# Antibody substitutions against a Cro/CI family regulator

The target is a Cro/CI family transcriptional regulator from Alphaproteobacteria.

Target sequence: MRRRNMDLRLVVGANIRALREARGVPQDELAHVAEIHPTYLSGIENGKRNISLRVLERLAAALVVSEAELVRRKNQ

Starting antibody Fv, numbered sequentially along each chain: VH: QVQLVQSGAEVKKPGASVKVSCKASGYTFTYYLINWMRQAPGQGLEWMGWIKVAKGETTYADKFQGRVTFTLDTSISTAYMELSRLRSDDTAVYYCARAFLVQFPLDYWGQGTLVTVSS VL: DVVMTQSPLSLPVTLGQPASISCRSSQSLLNEFGVDILHWYLQKPGQSPQLLIYLVSKRSSGVPDRFSGSGSGTDFTLKISRVEAEDVGVYYCMQTLQDPYTFGQGTKLEIK

All structures and outcomes here are computed rather than measured, so read each binding effect as a prediction.

## Round 1: heavy-chain L101->F

Problem: What does an aromatic ring do at this CDR-H3 position?

Solution: With L101->F, the modelled interface improves. Leucine touches target R23 and L63, while phenylalanine also reaches V25, A62 and V64, probably covering this largely nonpolar patch better. This variant becomes the parent, the design on which further substitutions are made.

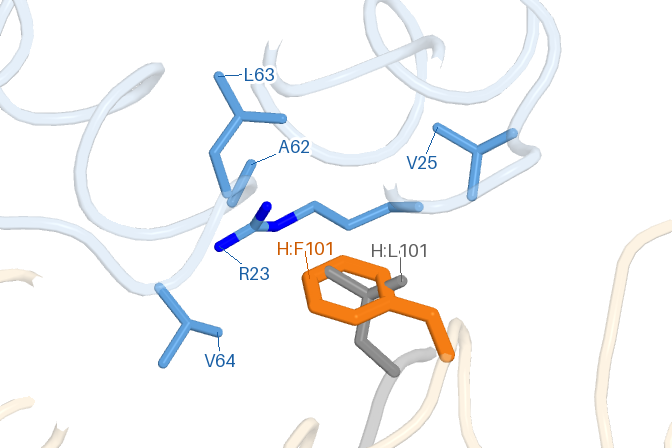
Heavy-chain L101->F, with the old side chain gray, the new one orange, and target R23, V25, A62, L63 and V64 blue. Here and below, any dashes link polar atoms that lie close in one sampled model; some don't hold up in repeat predictions, and the text doesn't count them.

## Round 2: heavy-chain Y31->W and F101->W

Problem: How does the design fare with two tryptophans?

Solution: Y31->W with F101->W brings a large predicted loss. In the parent, heavy-chain Y31 lies against target P26 and E29, and heavy-chain F101 covers the nonpolar patch. The variant has no reliably modelled pose, so contacts cannot apportion the loss. The parent stays.

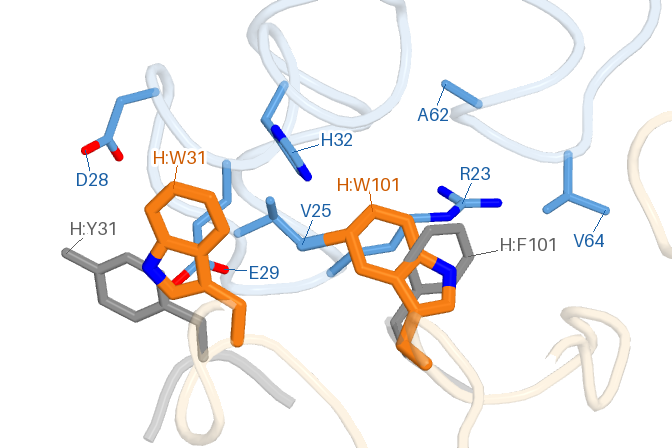
Heavy-chain Y31->W and F101->W near target R23, V25, E29 and V64.

## Round 3: heavy-chain F100->M and light-chain L55->V

Problem: What follows from a flexible side chain in CDR-H3 and a shorter one in CDR-L2?

Solution: The modelled interface deteriorates under F100->M and L55->V. Methionine keeps target V25 and V33 but gives up E29 and L30. The new valine only grazes target V64, where leucine packed, and heavy-chain F101 loses part of its patch. Either substitution could be responsible, and neither is kept.

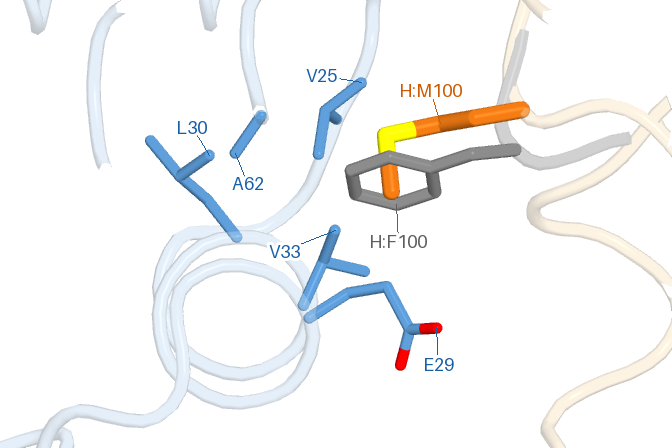
Heavy-chain F100->M beside target V25, E29, L30 and V33.

## Round 4: heavy-chain F101->W

Problem: What does this tryptophan do alone?

Solution: F101->W causes a large predicted loss. The bigger ring retains target R23 and V64 but loses V25, A62 and L63, suggesting that it cannot settle where phenylalanine does. The parent is unchanged.

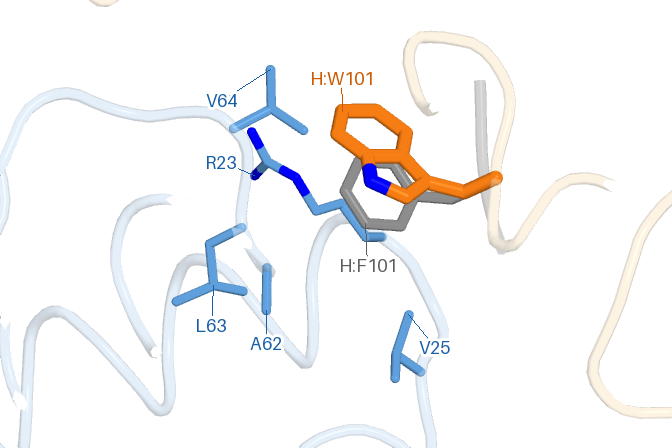
Heavy-chain F101->W with target R23, V25, A62, L63 and V64.

## Round 5: heavy-chain Y31->F and F100->W

Problem: What happens when one ring loses its hydroxyl and another grows?

Solution: Together, Y31->F and F100->W give a predicted loss. Both positions keep their contacts, tryptophan adds a hydrogen bond to the target A62 backbone, and light-chain K58 forms a salt bridge with target E57. However, heavy-chain F101 loses target V25 and A62, perhaps crowded by its larger neighbour. The pair is dropped.

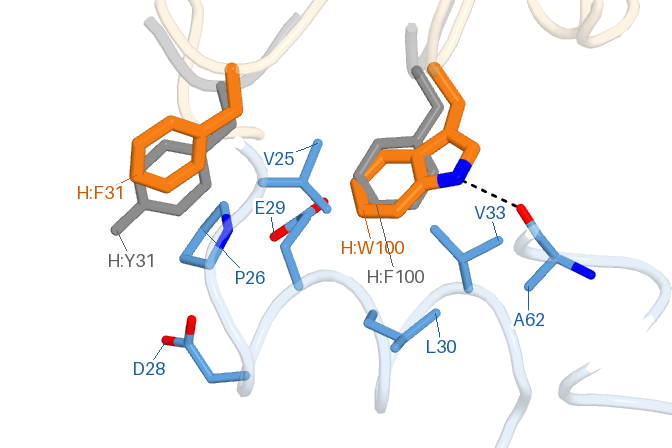
Heavy-chain Y31->F and F100->W near target V25, P26, E29 and A62.

## Round 6: heavy-chain F101->D and light-chain G34->L

Problem: How do an acid in CDR-H3 and a leucine in CDR-L1 fare?

Solution: With F101->D and G34->L, the modelled interface deteriorates sharply. Aspartate could in principle pair with target R23, but it hardly reaches that residue and forfeits the ring's packing. Light-chain position 34 only brushes target S66 before and after. The missing ring is the likelier cause, though it is not isolated here. Neither substitution is kept.

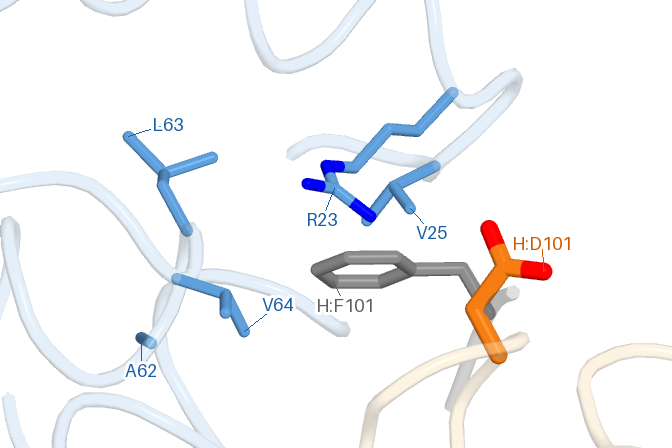
Heavy-chain F101->D with target R23, V25, A62, L63 and V64.

## Round 7: heavy-chain F101->I

Problem: How does a branched aliphatic side chain compare with the ring?

Solution: F101->I leaves predicted binding about the same. Isoleucine holds target R23, L63 and V64 without V25 or A62, so an aromatic ring appears not to be essential. The parent keeps phenylalanine.

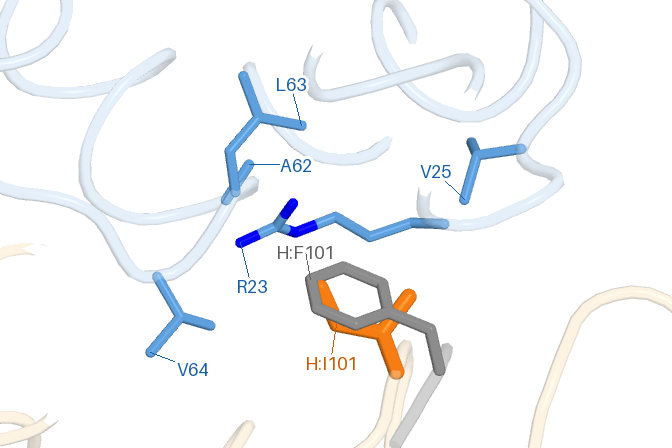
Heavy-chain F101->I among target R23, V25, A62, L63 and V64.

## Round 8: heavy-chain F104->V

Problem: What comes of shrinking this CDR-H3 residue?

Solution: A large predicted loss follows F104->V. Phenylalanine rests on target A62 and V64, which valine scarcely reaches. The backbone-to-backbone hydrogen bond between light-chain F33 and target S66 also disappears, so the ring may help seat both chains. The parent stands.

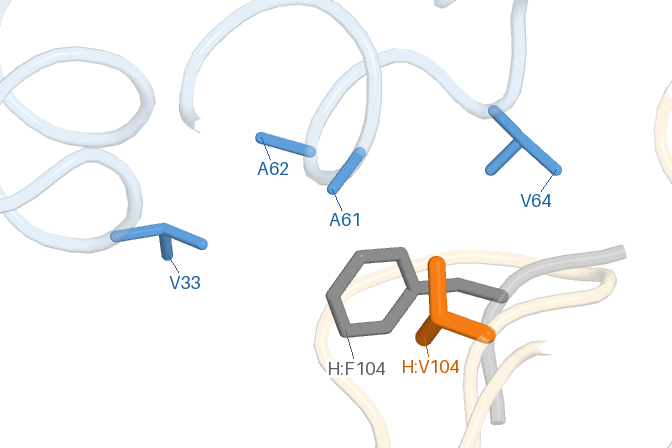
Heavy-chain F104->V beside target V33, A61, A62 and V64.

## Round 9: heavy-chain Y31->H and light-chain N31->R

Problem: What is the effect of changing the first CDR of each chain?

Solution: The modelled interface deteriorates greatly with Y31->H and N31->R. In the parent, the tyrosine meets target P26 and E29, and the asparagine hydrogen-bonds to the target V64 backbone. The variant cannot be placed with confidence, leaving the cause unresolved. Both substitutions are discarded.

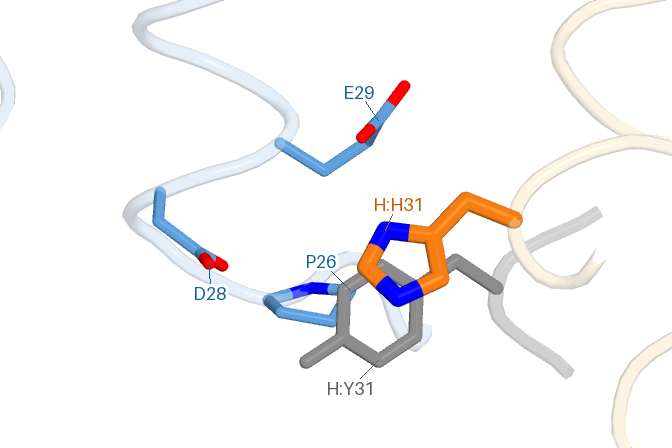
Heavy-chain Y31->H near target P26, D28 and E29.

## Round 10: heavy-chain F100->H

Problem: How does a smaller, polar ring behave here?

Solution: F100->H produces a large predicted loss. Histidine retains target V25, E29 and V33 but loses L30, and heavy-chain F101 slips off target V25. Polar nitrogens may be poorly suited to lying against the two valines. The parent remains.

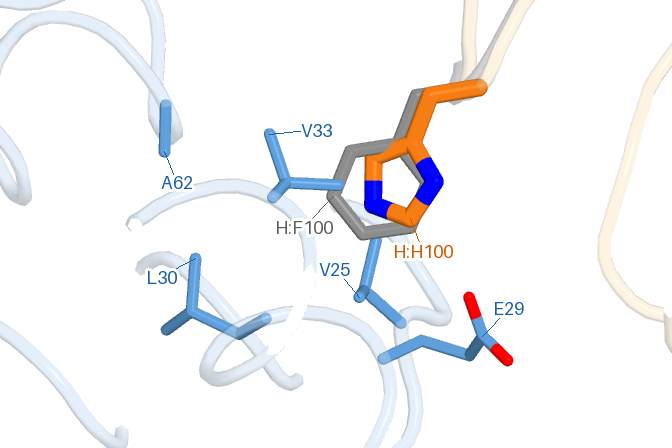
Heavy-chain F100->H with target V25, E29, L30 and V33.

## Round 11: heavy-chain F104->Y and light-chain G34->K

Problem: What do an added hydroxyl and a positive charge do?

Solution: F104->Y with G34->K yields a predicted gain. Tyrosine sits on target A62 and V64 as phenylalanine did, and lysine, like glycine, only skims target S66. The contacts do not explain the gain, and neither substitution can be credited alone. Both enter the parent.

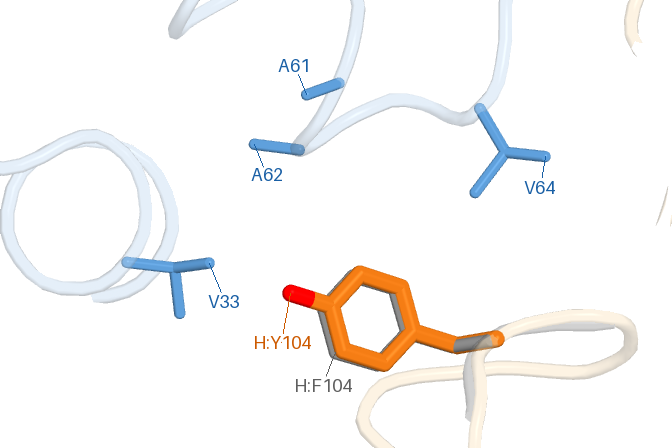
Heavy-chain F104->Y beside target V33, A61, A62 and V64.

## Round 12: heavy-chain F100->V

Problem: What happens with a small nonpolar residue here?

Solution: Under F100->V, the modelled interface deteriorates markedly. Of target V25, E29, L30 and V33, only V33 stays in contact. Valine is short and branches close to the backbone, which may keep it from reaching target V25. It is not adopted.

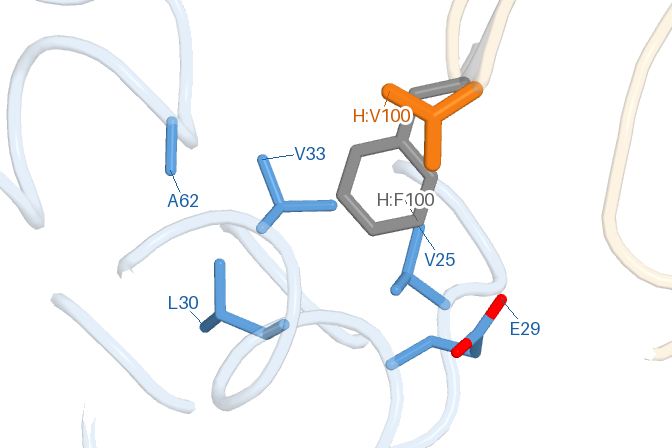
Heavy-chain F100->V near target V25, E29, L30 and V33.

## Round 13: light-chain F33->V

Problem: How does valine compare with this CDR-L1 ring?

Solution: F33->V leads to a large predicted loss. Phenylalanine lies against target L19, V65 and E69 while its backbone hydrogen-bonds to target S66. Valine may be too small to span that surface, but there is no dependable pose to confirm this. The parent stays.

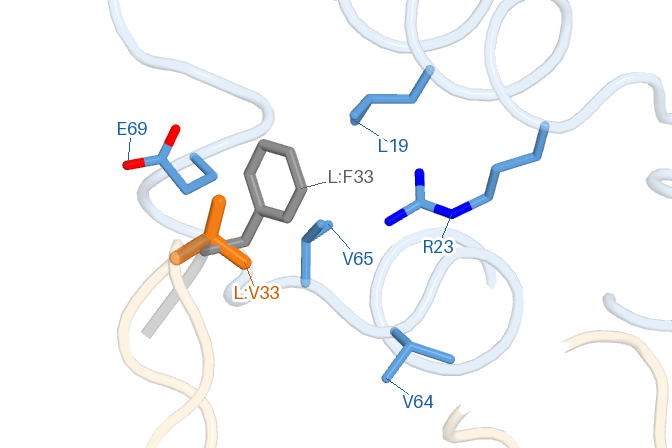
Light-chain F33->V with target L19, V65 and E69.

## Round 14: light-chain N31->L

Problem: What if a similarly sized hydrocarbon replaces the amide?

Solution: The predicted loss from N31->L is large. Leucine's side chain cannot make asparagine's hydrogen bond to the target V64 backbone. That is a plausible cause, although the variant's pose is uncertain. Asparagine is retained.

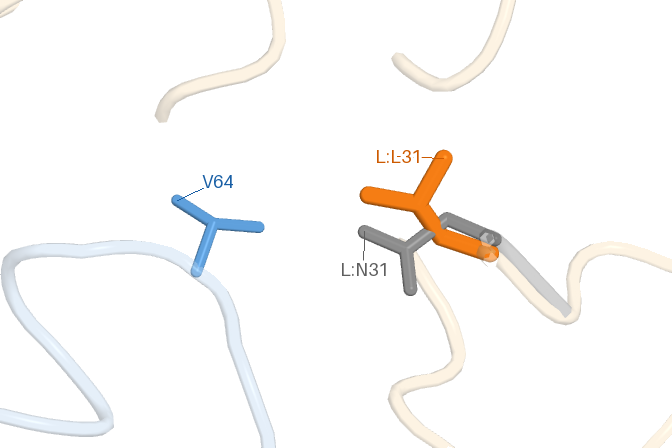
Light-chain N31->L beside target V64.

## Round 15: light-chain F33->Y

Problem: What does a hydroxyl on this ring change?

Solution: F33->Y leaves the modelled interface essentially level. Tyrosine preserves the packing against target L19, V65 and E69 and the hydrogen bonds to S66. The hydroxyl seems tolerated without benefit, and the parent keeps phenylalanine.

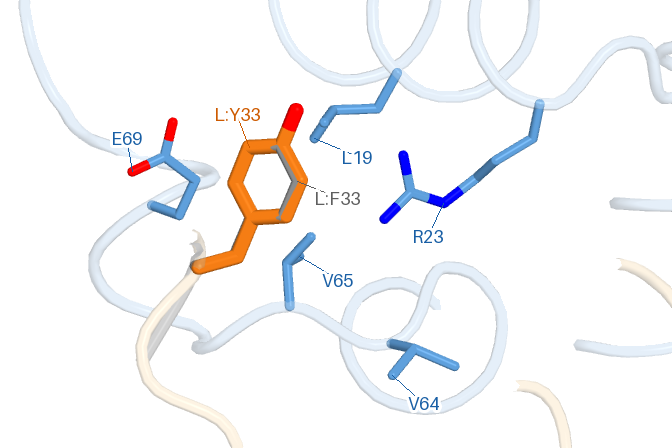
Light-chain F33->Y near target L19, V65 and E69.

## Round 16: heavy-chain F100->L

Problem: How does leucine fare in place of this ring?

Solution: The modelled interface improves with F100->L. Leucine keeps target V25 while giving up E29, L30 and V33, so contacts alone do not explain the gain. It may offer a suitable combination of nonpolar character, compact shape and reach toward target V25. It joins the parent.

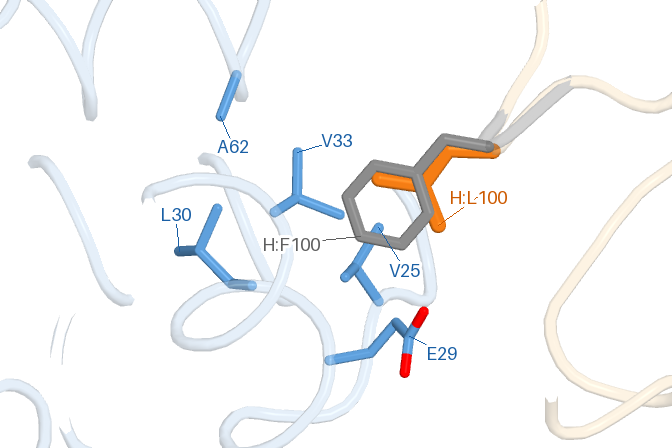
Heavy-chain F100->L with target V25, E29, L30 and V33.

## Round 17: heavy-chain F101->L

Problem: What does the starting residue do in the current parent?

Solution: F101->L results in a large predicted loss. Leucine touches target R23 and V25 but relinquishes A62, L63 and V64. A new hydrogen bond from heavy-chain Y104 to the target A62 backbone apparently fails to compensate. Phenylalanine stays.

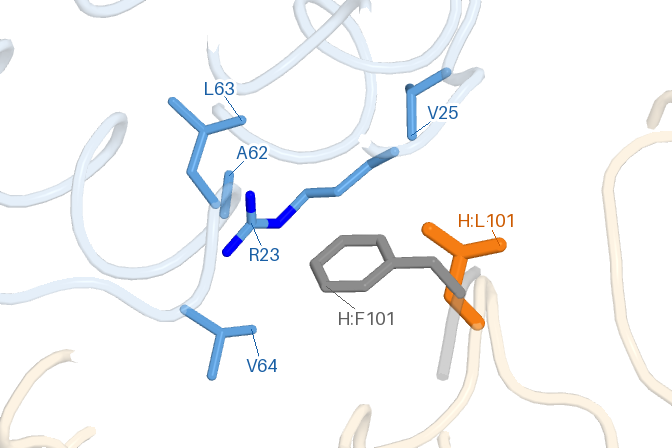
Heavy-chain F101->L among target R23, V25, A62, L63 and V64.

## Round 18: light-chain Y54->P

Problem: What does proline do at this framework position?

Solution: Predicted binding holds roughly steady with Y54->P. Tyrosine only grazes target A61, and proline makes no consistent contact. Light-chain K58 also loses target A61, suggesting that this edge contributes little. The substitution is not carried forward.

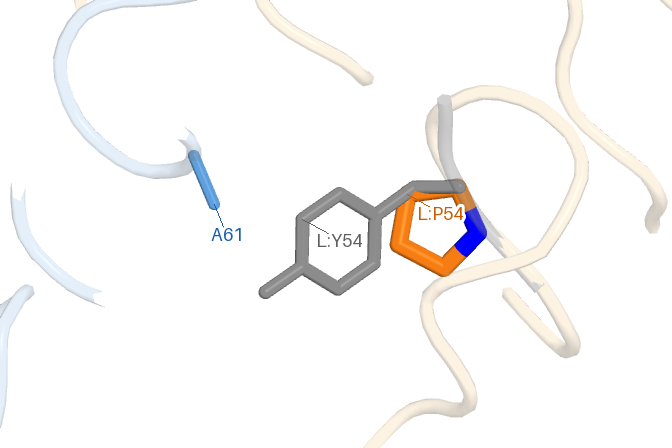
Light-chain Y54->P beside target A61.

## The resulting design

The best design in the series carries heavy-chain F100->L, L101->F and F104->Y with light-chain G34->K. It shows a large predicted gain over the start, and its interface is modelled with confidence.

Sequence: VH: QVQLVQSGAEVKKPGASVKVSCKASGYTFTYYLINWMRQAPGQGLEWMGWIKVAKGETTYADKFQGRVTFTLDTSISTAYMELSRLRSDDTAVYYCARALFVQYPLDYWGQGTLVTVSS VL: DVVMTQSPLSLPVTLGQPASISCRSSQSLLNEFKVDILHWYLQKPGQSPQLLIYLVSKRSSGVPDRFSGSGSGTDFTLKISRVEAEDVGVYYCMQTLQDPYTFGQGTKLEIK

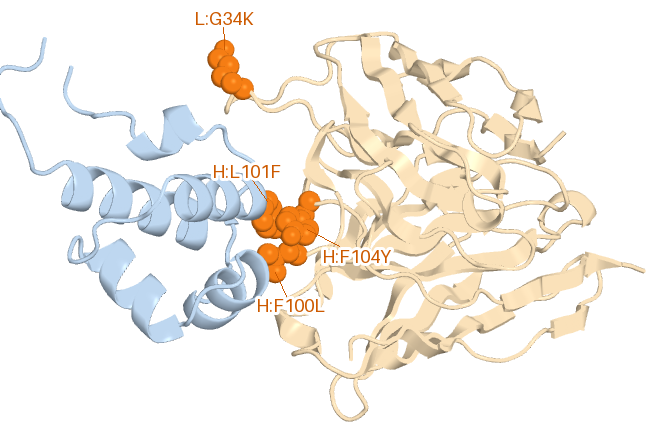
The whole complex, with the target pale blue, the binder pale orange and side chains that differ from the start as orange spheres.

## What this target wants from a binder

The predictions favor well-fitted nonpolar side chains in CDR-H3, facing target V25 and the stretch from A62 to V64. At heavy-chain 101 they favor phenylalanine, with isoleucine about equal where tried. Heavy-chain 100 does best with leucine. Heavy-chain 104 appears to need a ring, with tyrosine favored in the company of light-chain K34.

On the light chain, they favor N31 for its hydrogen bond to the target V64 backbone, and phenylalanine or tyrosine at 33 against target L19, V65 and E69. Heavy-chain Y31 and Y32 remain against target E29, though neither is varied alone.

The models argue against tryptophan or leucine at heavy-chain 101, and probably aspartate too. They also disfavor histidine or valine at heavy-chain 100, valine at heavy-chain 104 or light-chain 33, and leucine at light-chain 31. Extra bulk, hydrogen bonds or salt bridges do not ensure a predicted gain when the central packing suffers.